Student: The target is the biofilm growth-associated repressor from Alphaproteobacteria: MTDTAALPIAALQERADSVAARLSLLANAKRLLILCELAKGERSVGALQAAVDLSQSALSQHLARLREADMVATRRVAQTIYYRLGDPETEALMTALYDIFCKEP

The starting design is a 63-residue minibinder: SSRAIKILFYPTKLFRAIADGASEDEIIDFYNDIIDTLKNDDDFDEDDVEDFKKLFRFLLKLL

Backbone model:
Amino acid sequence: MTDTAALPIAALQERADSVAARLSLLANAKRLLILCELAKGERSVGALQAAVDLSQSALSQHLARLREADMVATRRVAQTIYYRLGDPETEALMTALYDIFCKEP
Amino acid sequence: SSRAIKILFYPTKLFRAIADGASEDEIIDFYNDIIDTLKNDDDFDEDDVEDFKKLFRFLLKLL
Repeated sequence: MTDTAALPIAALQERADSVAARLSLLANAKRLLILCELAKGERSVGALQAAVDLSQSALSQHLARLREADMVATRRVAQTIYYRLGDPETEALMTALYDIFCKEP
Repeated sequence: SSRAIKILFYPTKLFRAIADGASEDEIIDFYNDIIDTLKNDDDFDEDDVEDFKKLFRFLLKLL
């Protein structure tokens, strides 16, 4: 670990709970893949299904969990619903995870 | 896929400990214990240990 004597633990406590909760949701292979796809940009449900090889029902369940945690958000264009990363913390997390896990299949 | 899940497991526990009020010394000890655990687990190699270190460093910058 780098110089941990400078760690601002008190300041970290408030945000650490949010980070831990989001990491816990990412600790699922299919949800990680979904978020990796959304880190590339907004995706329709059909595009996500094709990219992560899930049944419609399984994908819907994972997306619901991510929506409940504000990790993804939706936008409707006519009859199509698009998903995107839902907040800045999730975007930042996926930037770090993308460079480590998503970029090298 | 289980590799990514296992690597995400340890930062999750570490940040949970921070959220629960662990001291800096406790967090340092936990981090070192995680490193030792990863090095002794046949499911992980040196690249996995380095990936955990990189991930934790990036996560600290987010906070």

What is the site like?

Tutor: It is mostly helical and largely hydrophobic. One stretch of the target includes Ala16, Val19, Leu23 and Leu32, along with polar Gln13 and Asp17; another includes Leu93, Ala96, Ile100 and Phe101. Nothing here is measured: every structure and every effect on binding is a model's prediction.

Student: Hypothetically, would Phe58Trp make the binder worse at binding the target or better?

Tutor: Neither, by prediction, so the starting design stays. At this position in the binder's third helix, either ring rests on target Ala96, and the larger one finds no additional partner.

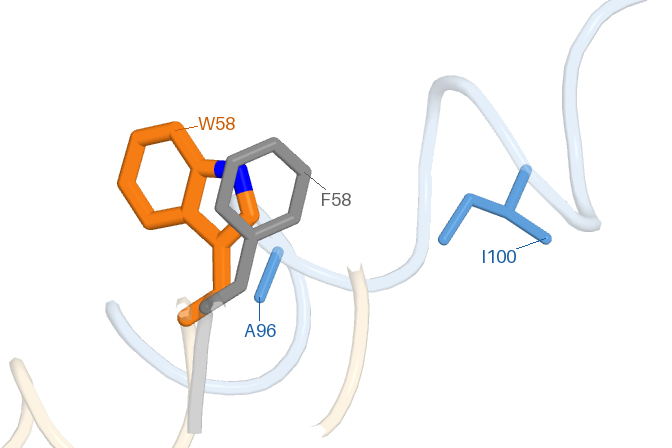
Phe58Trp is shown with target Ala96 and Ile100, the old side chain in gray, the new in orange and the target's residues in blue. Only one of the repeated predictions is pictured each time, with dashes for its possible hydrogen bonds; the text counts only contacts that most of the models share.

Student: Say whether Ala4Ile raises binding.

Tutor: It is predicted to, greatly, and it is carried forward. In the binder's first helix, Ala4 meets only target Phe101, whereas isoleucine also reaches target Leu32. The branched hydrocarbon probably fills space between these two hydrophobic residues.

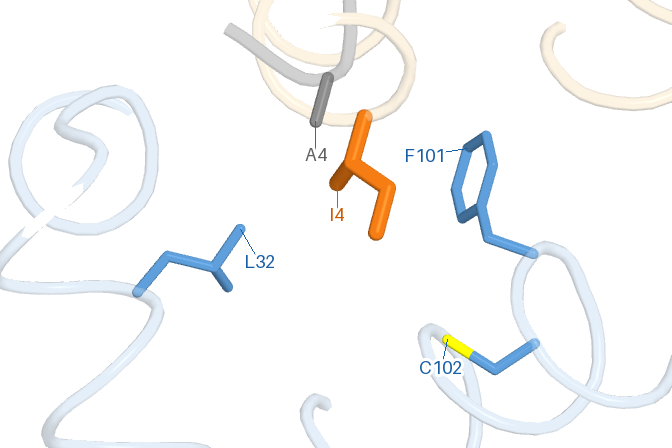
Ala4Ile is shown with target Leu32, Phe101 and Cys102.

Student: Would the Ile4Phe variant be preferred over the best design so far?

Tutor: No, the isoleucine design is expected to bind far better. Phenylalanine still touches target Leu32 and Phe101, but the binder's third helix loses contacts with target Glu89, Ile100 and Phe101. Shape seems to matter as well as hydrophobicity.

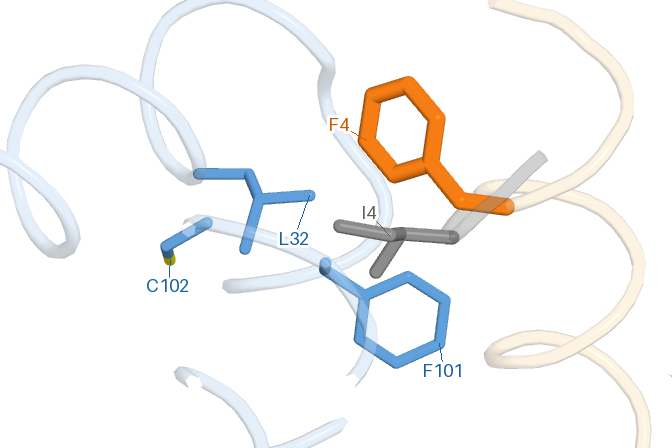
Ile4Phe is shown with target Leu32, Phe101 and Cys102.

Student: Up, down, or flat: binding after Ala19Lys?

Tutor: Sharply down, in the prediction. Binder Ala19, in the first helix, lies against target Ala16 and Asp17. Lysine keeps both contacts and adds a salt bridge to Asp17, which apparently cannot repay the cost of a long side chain where the helices come close.

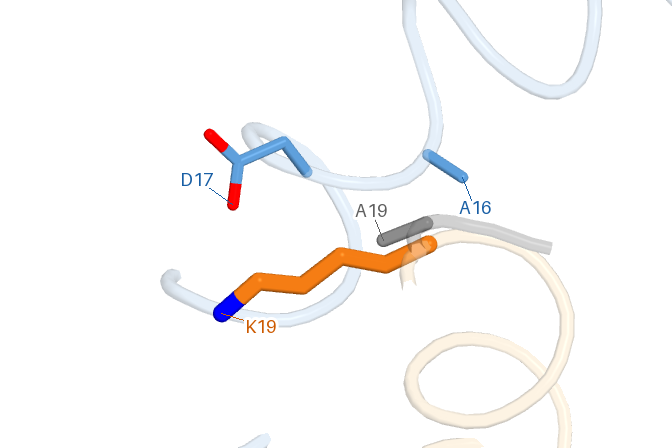
Ala19Lys is shown with target Ala16 and Asp17.

Student: Would Leu8Arg make binding worse or better?

Tutor: Far worse, as computed. Binder Leu8 nestles against target Leu26 and Ala27, and with arginine the binder cannot be placed reliably. Burying a charge against that nonpolar patch is the likely problem.

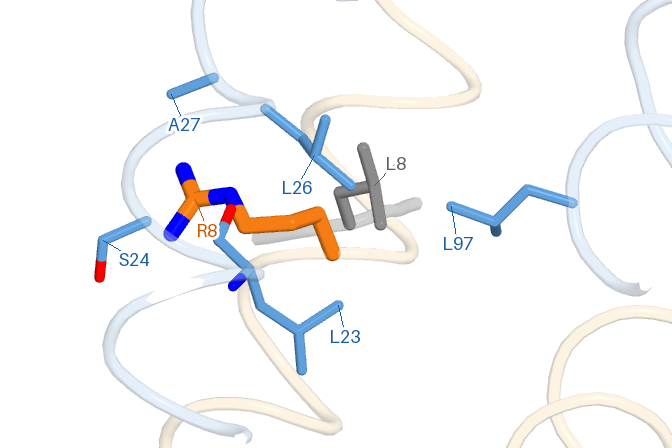
Leu8Arg is shown with target Leu23, Ser24, Leu26, Ala27 and Leu97.

Student: Say whether Ala19His raises binding.

Tutor: It doesn't; it lowers predicted binding. Histidine meets target Ala16 and Asp17 just as alanine does. Together with the lysine result, this suggests the position suits a small side chain.

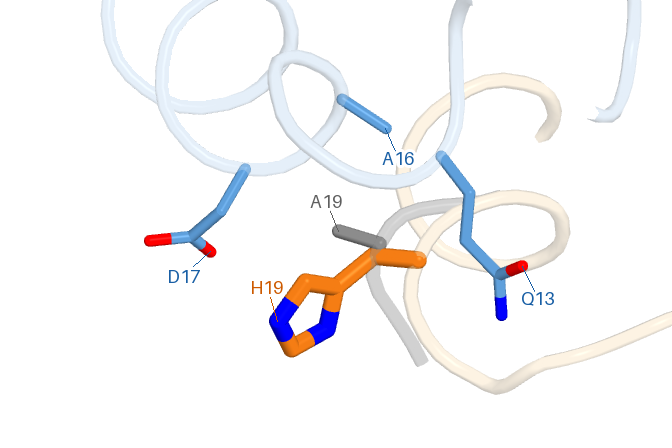
Ala19His is shown with target Gln13, Ala16 and Asp17.

Student: Would the Asp51Phe variant be preferred for engaging the target?

Tutor: No, its modelled binding is far weaker. In the third helix, the ring takes over aspartate's contacts with target Ile100 and Phe101. However, binder Ile4 loses target Leu32, and binder Lys54 and Leu55 lose target Ile100, so the bulk may displace its neighbours.

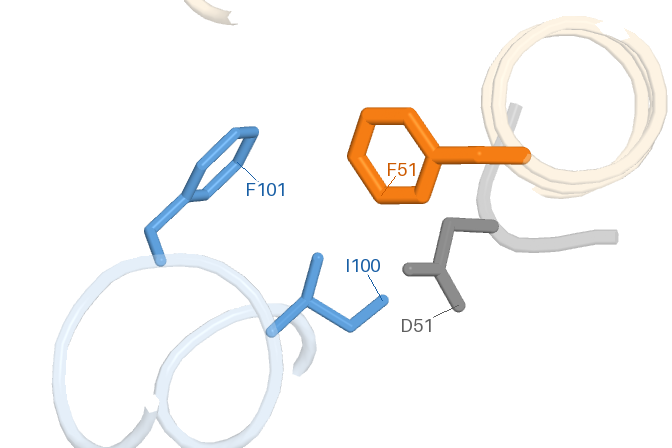
Asp51Phe is shown with target Ile100 and Phe101.

Student: Up, down, or flat after Leu59Lys?

Tutor: Predicted binding is far down. Binder Leu59, in the third helix, sits on target Leu23, while the lysine variant has no dependable bound arrangement. That hydrophobic spot presumably offers a charge nothing in exchange for shedding water.

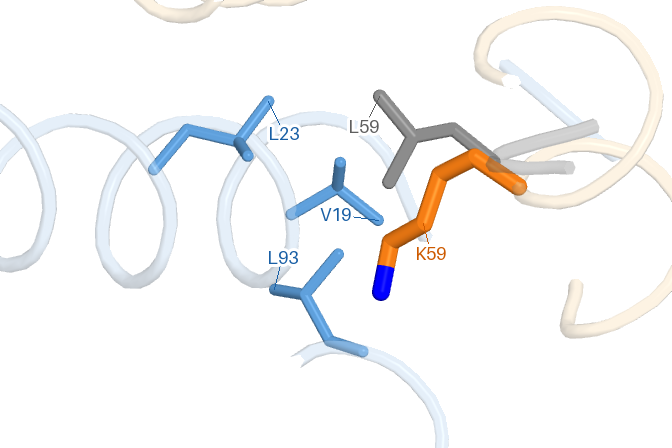
Leu59Lys is shown with target Val19, Leu23 and Leu93.

Student: Hypothetically, would Asp51Gly make binding worse or better?

Tutor: Better, by prediction, and it joins Ala4Ile in the best design so far. Aspartate presses on target Ile100 and Phe101, which glycine only grazes. Removing a charge beside hydrophobic residues, without adding phenylalanine's bulk, may be what helps.

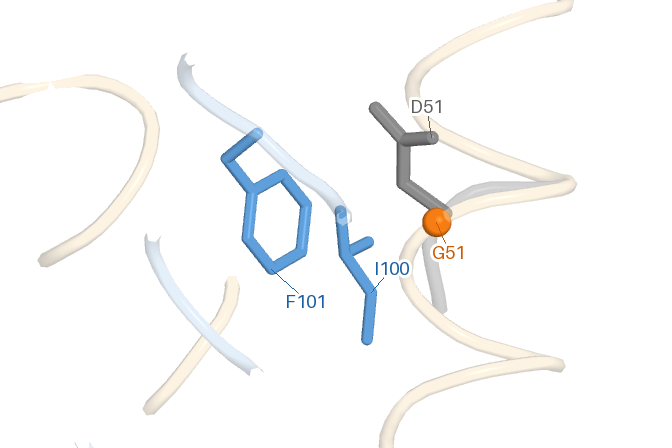
Asp51Gly is shown with target Ile100 and Phe101.

Student: Say whether Phe15Ile/Ile27Met/Lys54Ile raises binding.

Tutor: It doesn't; computed binding falls steeply. Beforehand, binder Phe15 covers target Ala16, Val19 and Ala20, binder Ile27 brushes target Ile9, and binder Lys54 leans on target Ile100. Afterwards no convincing complex emerges. Losing the broad ring could matter, but no single substitution can be blamed.

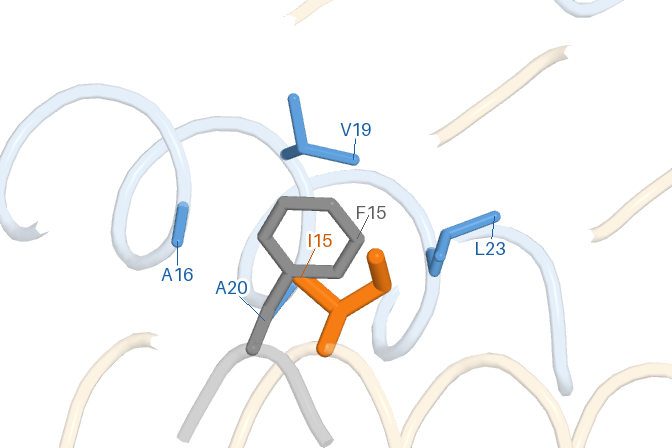
Phe15Ile is shown with target Ala16, Val19, Ala20 and Leu23.

Student: Would the Lys54Trp variant be preferred over the best design so far?

Tutor: No, it is expected to bind far worse. Both side chains reach from the third helix to target Ile100, and binder Leu8 even gains target Leu97. The contacts don't explain this loss.

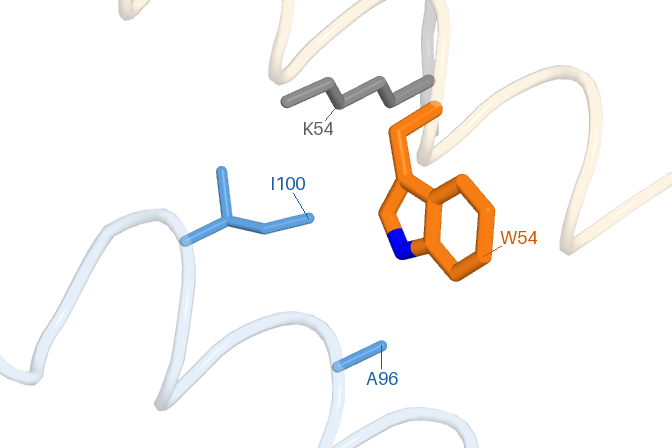
Lys54Trp is shown with target Ala96 and Ile100.

Student: Up, down, or flat: binding after Glu24Asp?

Tutor: Up, as modelled, so it is kept. In the binder's second helix, glutamate touches target Ile9, whereas the shorter aspartate keeps the charge but has no lasting target contact. Why that helps is unclear.

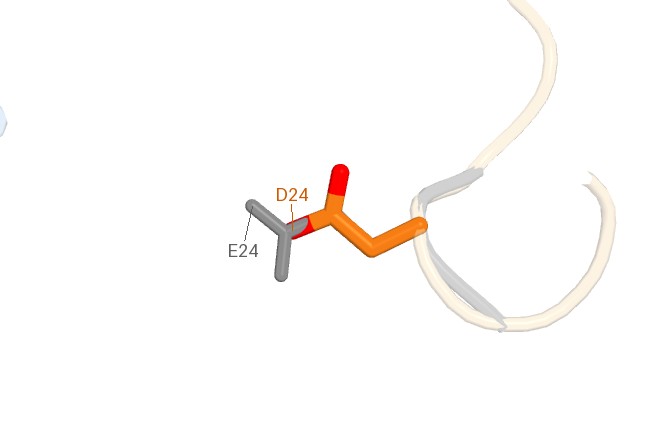
Glu24Asp is shown with the old binder laid onto the new pose and no target residue close enough to draw.

Student: Would Asp48Leu make binding worse or better?

Tutor: Worse, in the prediction. Binder Asp48, in the third helix, has no consistent partner on the target, while leucine reaches target Phe101. An added hydrophobic contact is thus no guarantee of improvement, and the contacts leave the cause open.

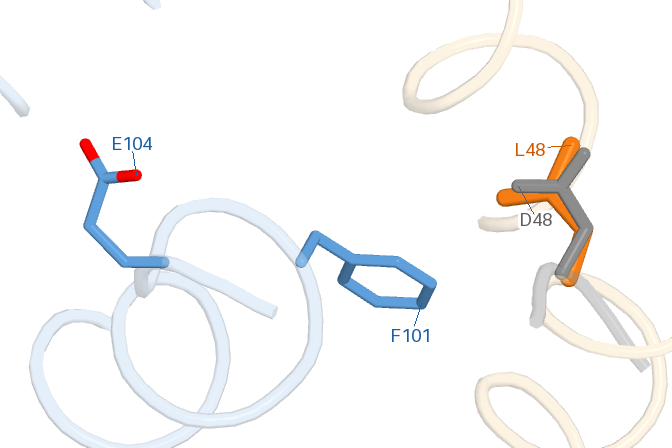
Asp48Leu is shown with target Phe101 and Glu104.

Student: Say whether Phe58Lys raises binding.

Tutor: It doesn't; it is predicted to lower it. By now binder Phe58 spans target Ala92, Leu93 and Ala96. Lysine keeps Ala96 and reaches target Ile100 but gives up the other two. Since tryptophan is tolerated here, this patch seems to prefer a broad ring.

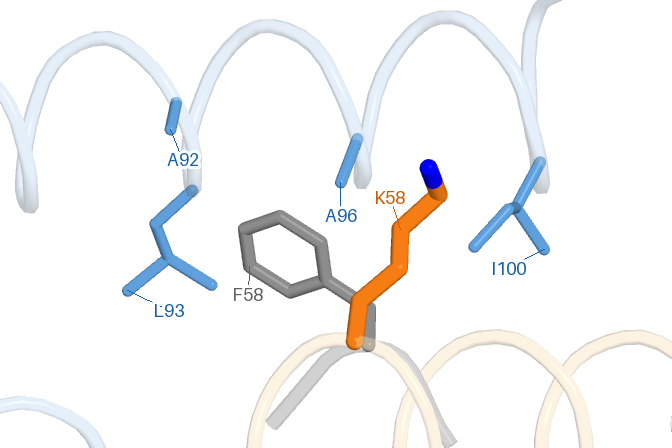
Phe58Lys is shown with target Ala92, Leu93, Ala96 and Ile100.

Student: Would the Gly21Asn variant be preferred for engaging the target?

Tutor: No, the best design so far is expected to bind better. Binder Gly21, in a loop, hardly meets target Gln13, while asparagine lies against it and forms a hydrogen bond. That doesn't account for the decline; perhaps the loop needs glycine's backbone freedom.

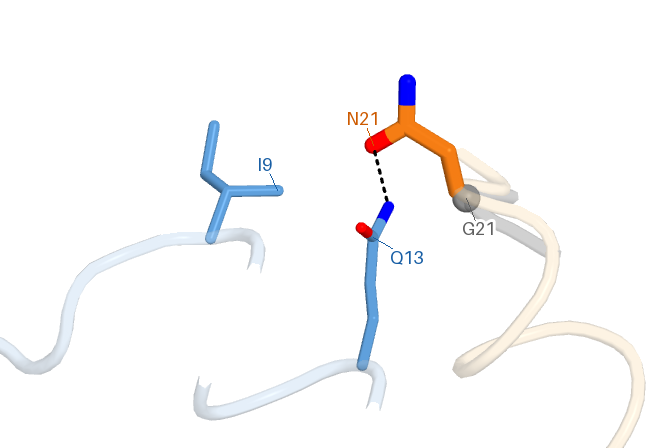
Gly21Asn is shown with target Ile9 and Gln13.

Student: Up, down, or flat after Ile5Val/Phe9Lys/Phe58Trp?

Tutor: Predicted binding is up, and all three are carried forward. Binder Val5 retains isoleucine's contacts with target Ala27, Asn28 and Ala29 but drops Leu32. Binder Lys9 settles on target Ala27, which phenylalanine only skims. Binder Trp58 keeps target Ala92, Leu93 and Ala96, and binder Leu55 regains target Ile100. Phe58Trp alone is neutral in the starting design, but its share here is unknown, so the credit belongs to the set.

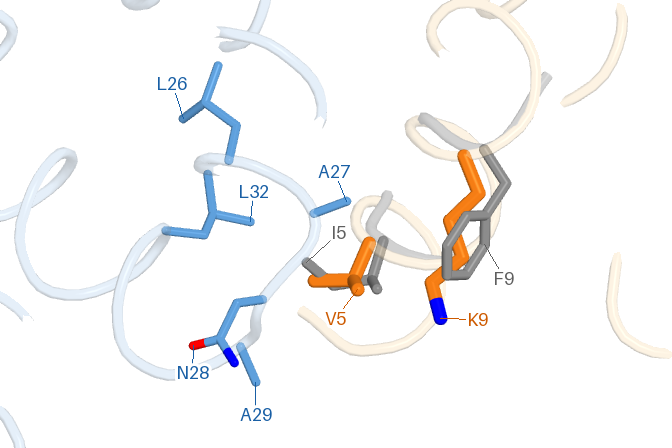
Ile5Val/Phe9Lys is shown with target Leu26, Ala27, Asn28, Ala29 and Leu32.

Student: Hypothetically, would Leu59Ile make binding worse or better?

Tutor: Far worse, as computed. Isoleucine keeps target Leu23 and adds Val19, but binder Leu62 loses target Val19 and Glu89, and binder Leu63 loses target Ala16. Branching nearer the backbone may unsettle the end of the third helix.

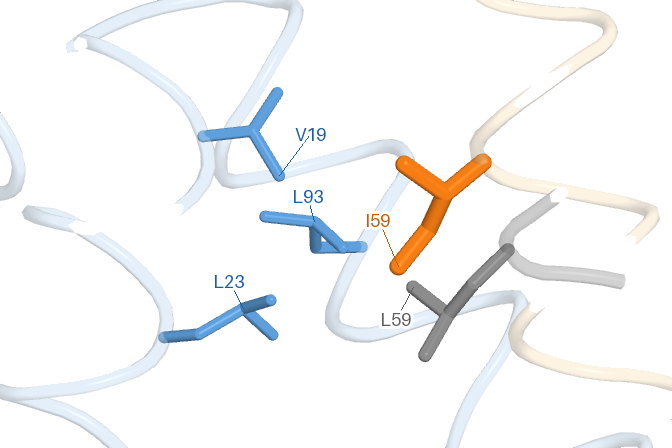
Leu59Ile is shown with target Val19, Leu23 and Leu93.

Student: Which design comes out best overall?

Tutor: The one carrying Ala4Ile/Ile5Val/Phe9Lys/Glu24Asp/Asp51Gly/Phe58Trp. It has a confidently modelled interface and is predicted to bind far better than the start.

Its sequence is: SSRIVKILKYPTKLFRAIADGASDDEIIDFYNDIIDTLKNDDDFDEDDVEGFKKLFRWLLKLL

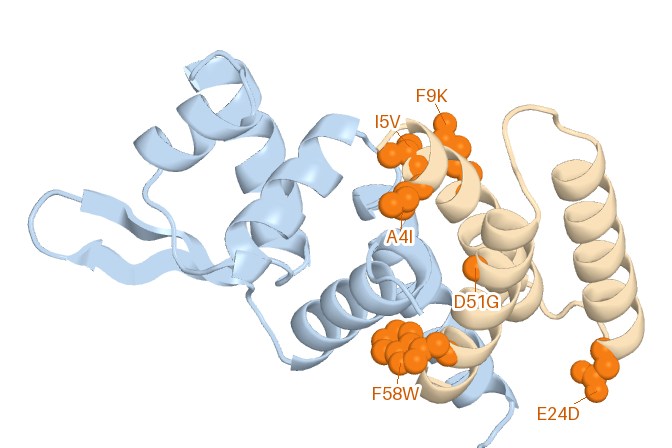
The whole final complex is shown with the target in pale blue, the binder in pale orange and the side chains that differ from the start as orange spheres.

Student: What does this target want from a binder?

Tutor: The predictions favor a closely fitted hydrophobic face built from the binder's first and third helices. On the first, they favor isoleucine at position 4 against target Leu32 and Phe101, leucine at 8 against target Leu26 and Ala27, and small alanine at 19 against target Ala16 and Asp17. Binder Phe15, Val5 and Lys9 also line this face, though their support comes only from combined substitutions.

On the third helix, they favor an aromatic ring at 58 over target Ala92, Leu93 and Ala96, leucine specifically at 59 on target Leu23, and glycine at 51 and lysine at 54 beside target Ile100. Around the binder's edges, they favor Gly21, Asp24 and Asp48.

They argue against positive charge at binder positions 8, 58 and 59, and against bulky rings at 4, 19, 51 and 54. They also caution against chasing a single new contact, since an added salt bridge, hydrogen bond or hydrophobic contact can each accompany weaker predicted binding.